# Side-chain changes in a minibinder against a Tachysurus jacalin-type lectin domain

The surface this binder covers takes in the target's N-terminal segment, several neighbouring strands, a short helical turn and the C-terminal tail. It mixes exposed hydrophobic side chains with backbone groups available for hydrogen bonding and a few charges. The target is a jacalin-type lectin domain-containing protein from Tachysurus, and the binder is an 80-residue helical minibinder.

Target sequence: MTSIREVGGTGGKPFNFNGIETGTLLKRIQVWEGDSQIKAVMVWLTDDRSEQFGVMAGSQREFTFEKDEIFTSLSLWPDEDGTHLGAIKFTTNVGNQFYASMKSGTLQAEVKVDVATGKCIGIQGRSGAAINSFGFIMVKMLSA

Starting binder: QKLDEEADAAEFKALLKEYFAADEKGKEKVRKKFKKFGKKLLKKLKASGLPKDSAEYRQYSTSALIGATGNPKLLEHFKQ

Helices 3 and 4 of the binder supply most of the contacts, while helix 1 reaches both ends of the target chain. Every structure and effect described here is a prediction, with no binding measurements behind it. Each mutant is built from, and compared with, the best design up to that point, which I call the reference.

## 1. I66F

I66F is inferior to the starting design by the score. In helix 3, the binder's I66 rests against target I20 and I121. Phenylalanine keeps those partners and also reaches M1, T2 and V139, but binder R58, S63 and K73 lose contacts with target F15, M1 and G23, respectively. The ring probably takes up enough room to unsettle its neighbours.

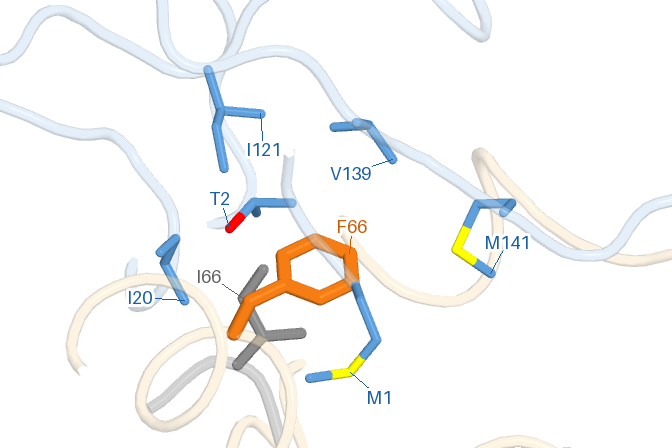
I66F near target M1, T2, I20, I121 and V139, with the old side chain in gray, the new one in orange and target residues in blue. Each close-up shows one of several predicted models, with close polar atoms joined by dashes; some don't hold up in repeat predictions, and the text doesn't count them.

## 2. F37L

With F37L, predicted binding stays about the same, and the reference is kept. Neither side chain at this helix 2 position holds a consistent contact with the target in this comparison, so exchanging one hydrophobic residue for another plausibly matters little to the interface.

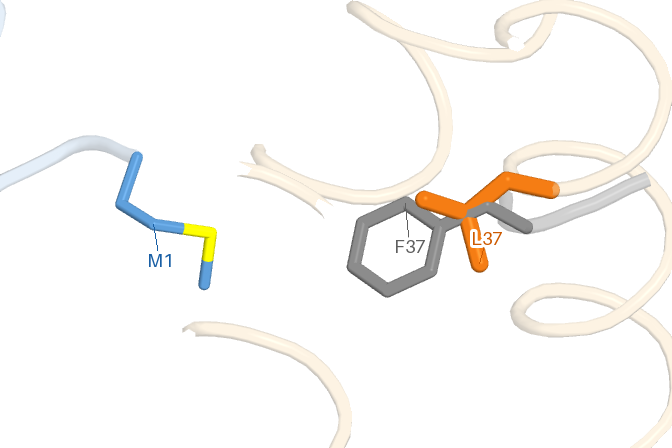
F37L with target M1.

## 3. R58K

The R58K mutant comes out level with the reference and is not adopted. Binder R58, in helix 3, forms a salt bridge with target E6, lies against Q124 and hydrogen-bonds to the backbone of F15 and G125, although the positive R126 is nearby. Lysine gives up the backbone bonds while retaining E6 and Q124. This suggests that the charge matters more than arginine's extra hydrogen bonding.

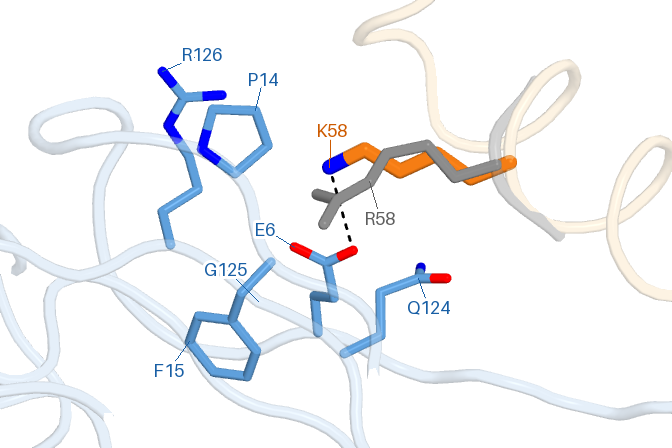
R58K among target E6, F15, Q124, G125 and R126.

## 4. N71M

N71M is predicted to bind worse. From the loop between helices 3 and 4, binder N71 hydrogen-bonds to the backbone of target E21. Methionine cannot donate that bond and touches target M1 instead, with the binder settling in a different position. Helix 4 gains contacts with target E21 and T22, while helix 3 loses some with M1, T2 and I20. The asparagine may help hold the binder in register.

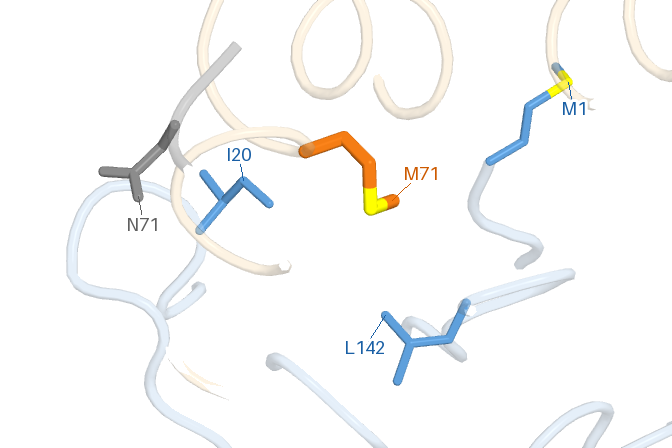
N71M with target M1, I20 and L142, the old binder overlaid on the new pose.

## 5. S63N

S63N is superior by the score and becomes the reference. The binder's S63, in helix 3, already touches target M1 and hydrogen-bonds to both the backbone and side chain of T2. Asparagine preserves all of this and also fits against T2. The likely benefit is that a somewhat larger polar group fills the space while still satisfying the target's N-terminal segment.

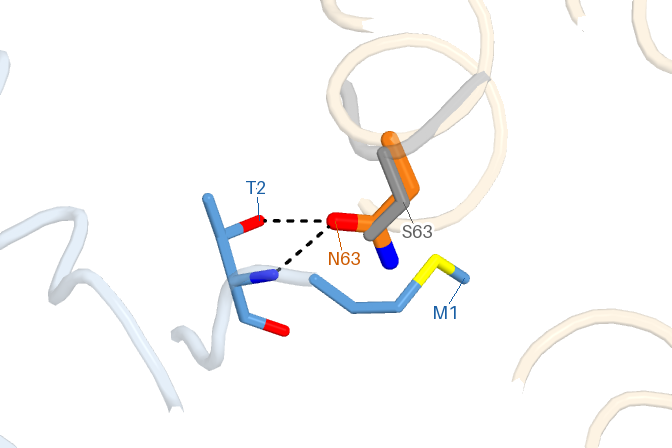
S63N beside target M1 and T2.

## 6. T62H

Predicted binding is much worse with T62H. Binder T62, in helix 3, only grazes target T2, I4, N16, I20, Q124 and I137. Histidine makes firmer contact with T2, I4, I20 and I137 and hydrogen-bonds to N16, which looks attractive locally. However, binder Q59 loses target I4, and binder L65 and T69 lose I20. My reading is that the ring wedges into a space too small for it.

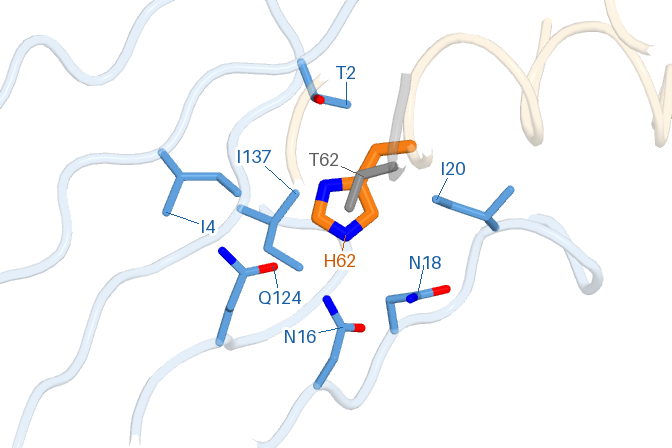
T62H surrounded by target T2, I4, N16, I20, Q124 and I137.

## 7. T62S

T62S also leaves the binder inferior by the score, though less severely. Serine retains the hydroxyl but lacks threonine's methyl group, and the light contacts with target I4, Q124 and I137 disappear. Taken with the histidine result, this suggests a space that threonine fills about right.

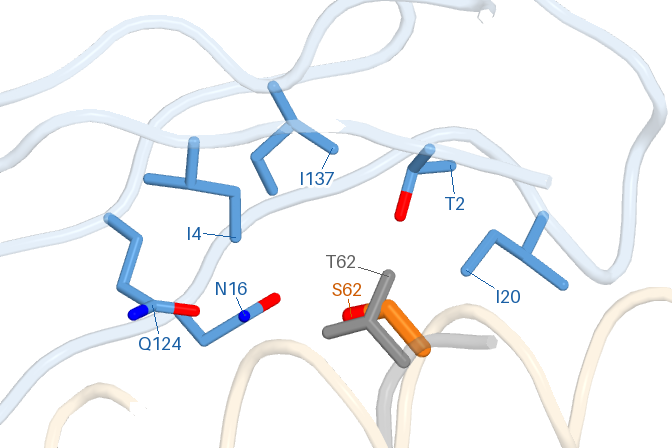
T62S with target T2, I4, N16, I20, Q124 and I137.

## 8. L74R

The L74R mutant is far inferior by the score. Binder L74, in helix 4, lies against target I20 and G23. With arginine, the binder cannot be placed reliably, so there are no new contacts to interpret. A plausible cause is the cost of putting a long, charged side chain against a hydrophobic spot.

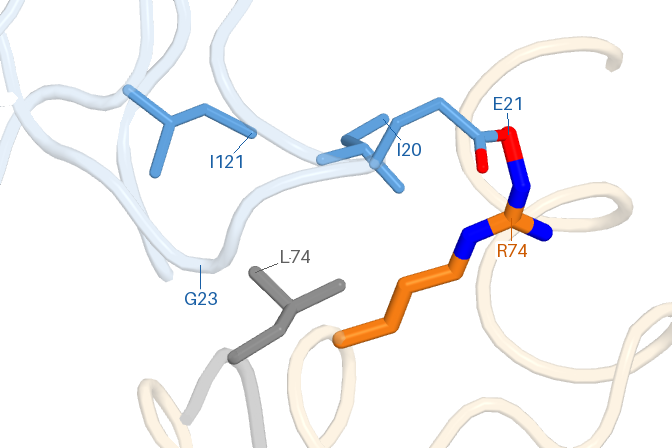
L74R near target I20, E21, G23 and I121.

## 9. T69V

T69V is predicted to bind better, so it joins S63N in the reference. Binder T69 sits at the end of helix 3 against target I20. Valine has nearly the same shape, with a methyl in place of the hydroxyl, and touches both I20 and E21. Elsewhere, binder D53 picks up target P14, and binder L74 loses G23. Removing a polar group from beside the hydrophobic I20 is a reasonable explanation for the gain.

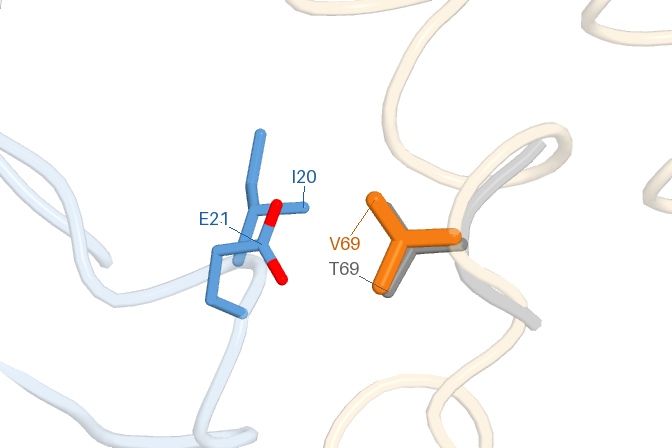
T69V next to target I20 and E21.

## 10. I66E

Against this new reference, I66E is predicted to bind much worse. The binder's isoleucine contacts target I20, whereas glutamate leaves I20 to touch M1 and hydrogen-bond to its backbone. That bond probably cannot repay the lost hydrophobic contact and the cost of partly burying a carboxylate. With phenylalanine also unfavorable, position 66 seems to need a nonpolar side chain of moderate size.

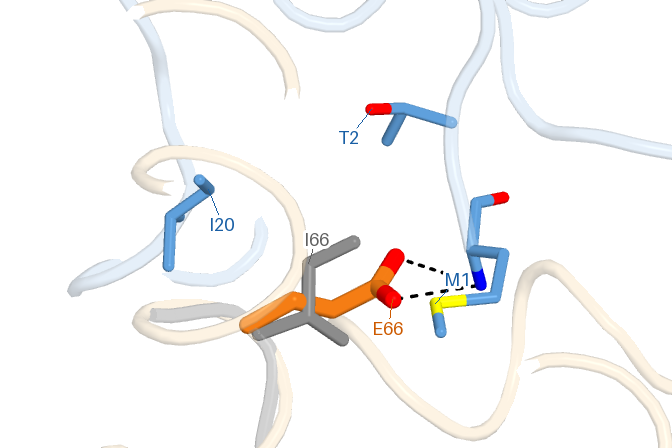
I66E with target M1, T2 and I20.

## 11. N63L

By the score, N63L is far inferior. Leucine is close to asparagine in size, but its side chain cannot hydrogen-bond to target T2, and it only brushes M1. Binder Q59 also loses target I4, and a hydrogen bond that binder T62 makes to N16 in the current reference disappears. Size alone therefore seems insufficient at position 63, where polar groups on the target need a partner.

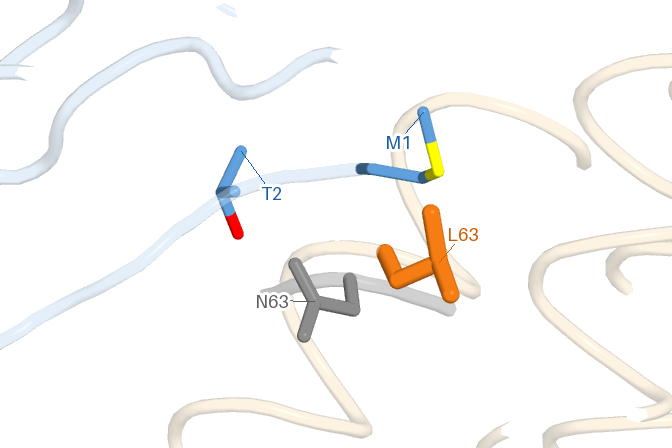
N63L beside target M1 and T2.

## 12. H77L

H77L makes no real difference to predicted binding, and histidine stays. Binder H77, in helix 4, hydrogen-bonds to the backbone of target G23 and leans on L25. Leucine drops the G23 bond but keeps L25, adds V139 and allows a main-chain hydrogen bond to target K119. The new interactions appear to balance the lost one.

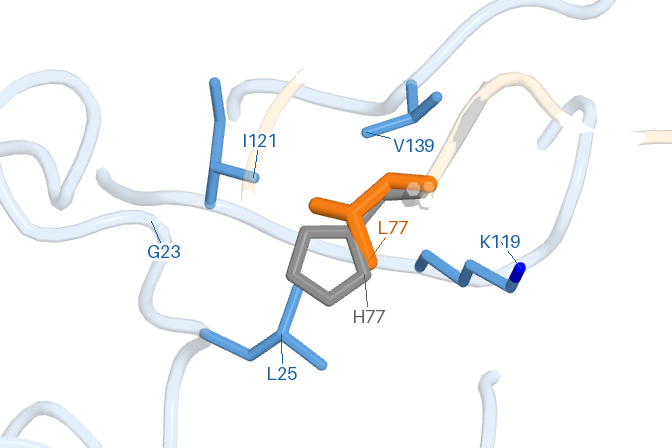
H77L among target G23, L25, K119 and V139.

## 13. H77A

The smaller replacement H77A is predicted to bind worse. Alanine also allows the main-chain bond to target K119, but loses both G23 and L25. Elsewhere, binder N71 gains contact with G23, and binder R58 loses its bond to F15. Since leucine manages without the G23 bond, the likelier problem is that alanine is too short to cover L25.

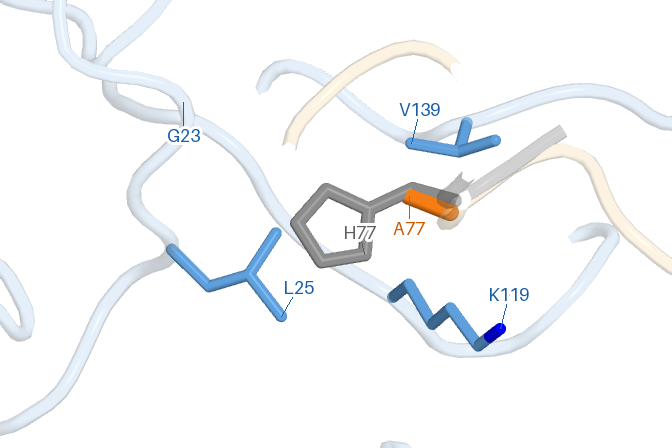
H77A with target G23, L25, K119 and V139.

## 14. Q59L

Q59L proves inferior by the score. At this helix 3 position, glutamine and leucine both contact target I4, so the more hydrophobic residue gains no new partner. Binder Q80 picks up target M141, and binder R58 loses its bond to F15. These small differences do not clearly explain the result.

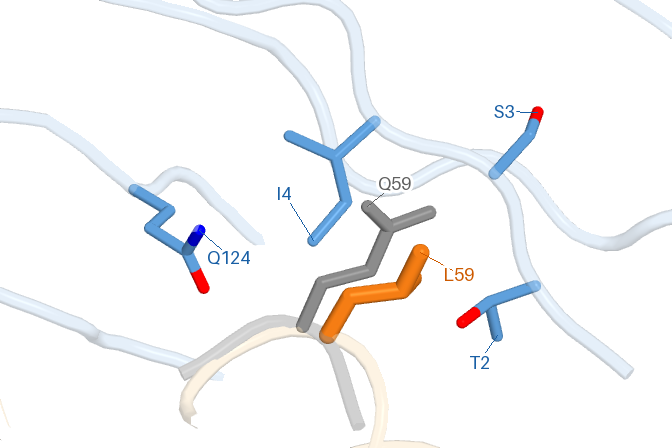
Q59L near target T2, S3, I4 and Q124.

## 15. A55V

Predicted binding is essentially unchanged by A55V, which is not carried forward. Alanine and valine at this helix 3 position both just skim target E6 and Q124. Binder Q80 again gains target M141, and binder R58 again loses F15. Because the same shifts occur here without a penalty, they are weak explanations for the Q59L result.

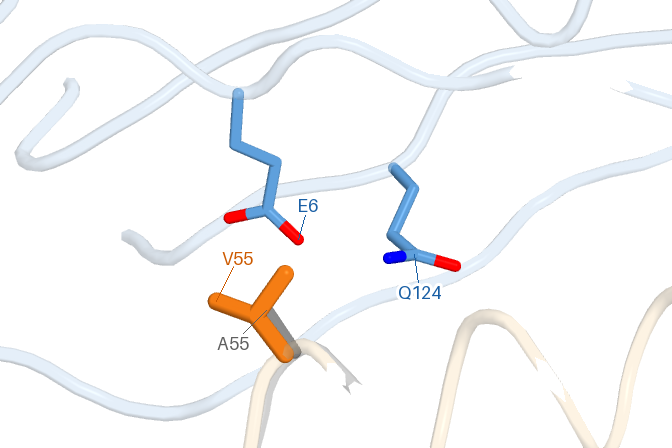
A55V beside target E6 and Q124.

## 16. R58E

Reversing the charge with R58E gives a mutant predicted to bind worse. Glutamate keeps only the contact with target Q124, losing the E6 salt bridge, the contact with P14 and the backbone bonds to F15 and G125. It removes the positive charge near target R126, but that evidently does not compensate. Since lysine was tolerated without the backbone bonds, pairing with E6 looks like the important feature.

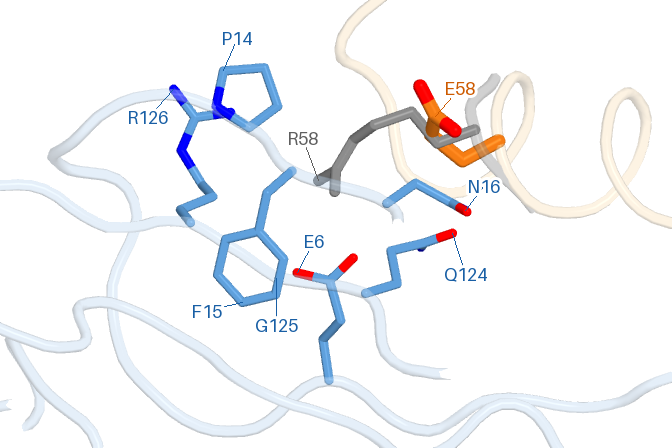
R58E among target E6, P14, F15, Q124, G125 and R126.

## 17. F78V

F78V brings a large drop in predicted binding. The ring of binder F78, in helix 4, spans target M1 and V139, at opposite ends of the target's sequence. Valine reaches only V139, and binder R58 loses its bond to F15. Hydrophobic character alone seems inadequate here if the side chain is too short to reach M1.

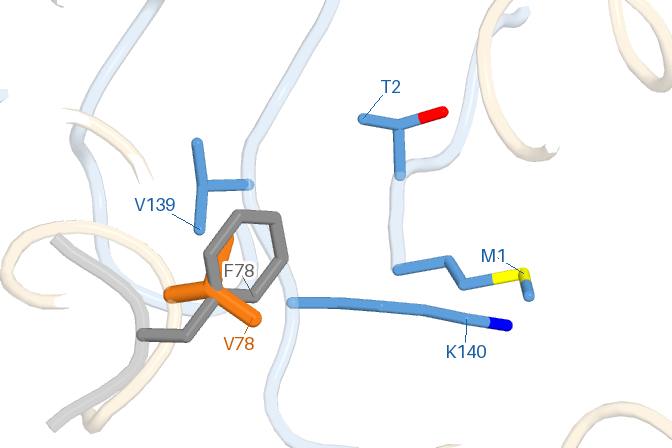
F78V with target M1, T2, V139 and K140.

## 18. F78T

F78T is likewise far inferior by the score. Threonine keeps target V139 and loses M1, just as valine does, and the R58 bond to target F15 goes again. A new main-chain hydrogen bond to target L142 does not rescue it, nor do contacts from binder L74 to target I121 and binder H77 to K119. Both small replacements point to a need for bulk at position 78.

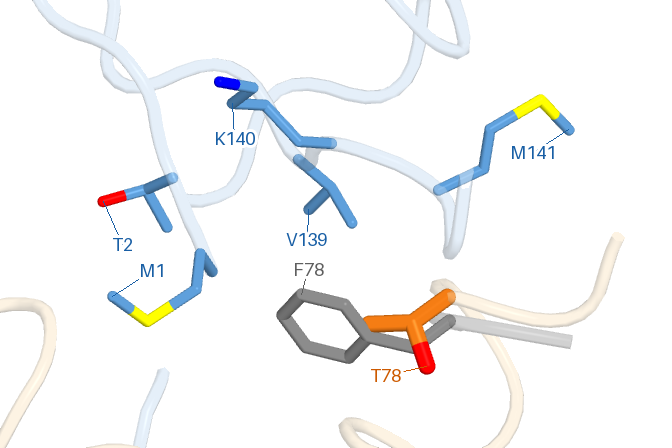
F78T with target M1, T2, V139, K140 and M141.

## 19. N63Q

With N63Q, the binder is predicted to bind worse. Glutamine still touches target M1 and bonds to the backbone of T2, but misses the T2 side chain. Binder F78 and Q80 gain target M141, while binder R58 loses F15. The extra methylene probably puts the amide out of position, which would fit asparagine outperforming both glutamine and leucine.

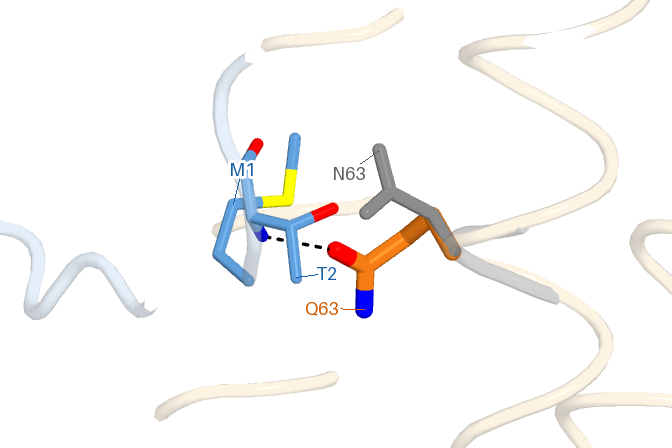
N63Q beside target M1 and T2.

## The final design and the target's preferences

The best design overall is S63N/T69V. It is far superior to the starting binder by the score, and its interface is predicted with confidence.

Final binder: QKLDEEADAAEFKALLKEYFAADEKGKEKVRKKFKKFGKKLLKKLKASGLPKDSAEYRQYSTNALIGAVGNPKLLEHFKQ

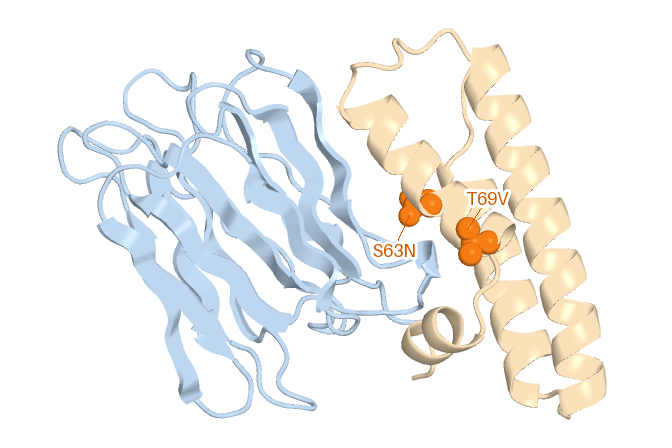
The final complex, with the target in pale blue, the binder in pale orange and the side chains that differ from the start as orange spheres.

The predictions favor a binder that covers target I20 with moderately sized nonpolar side chains, supplied here by L65, I66, V69 and L74. A second hydrophobic area, formed by target M1 and V139, suits a large side chain such as binder F78. At binder position 77, either histidine or leucine is long enough to cover target L25.

The favored polar interactions are specific. Asparagine at binder position 63 engages both the backbone and side chain of target T2, threonine at 62 fits beside N16, and asparagine at 71 bonds to the backbone of E21. Position 58 does best with a positive charge facing target E6, from either arginine or lysine. Glutamine is preferred to leucine at 59, for reasons that remain unclear.

The changes to avoid, on these predictions, are charges in the I20 patch, the bulky rings tried at 62 and 66, smaller side chains at 62, 77 and 78, an acid at 58, and loss of the hydrogen bonds at 63 and 71. Added contacts are most promising when they leave the neighbouring residues seated on the target.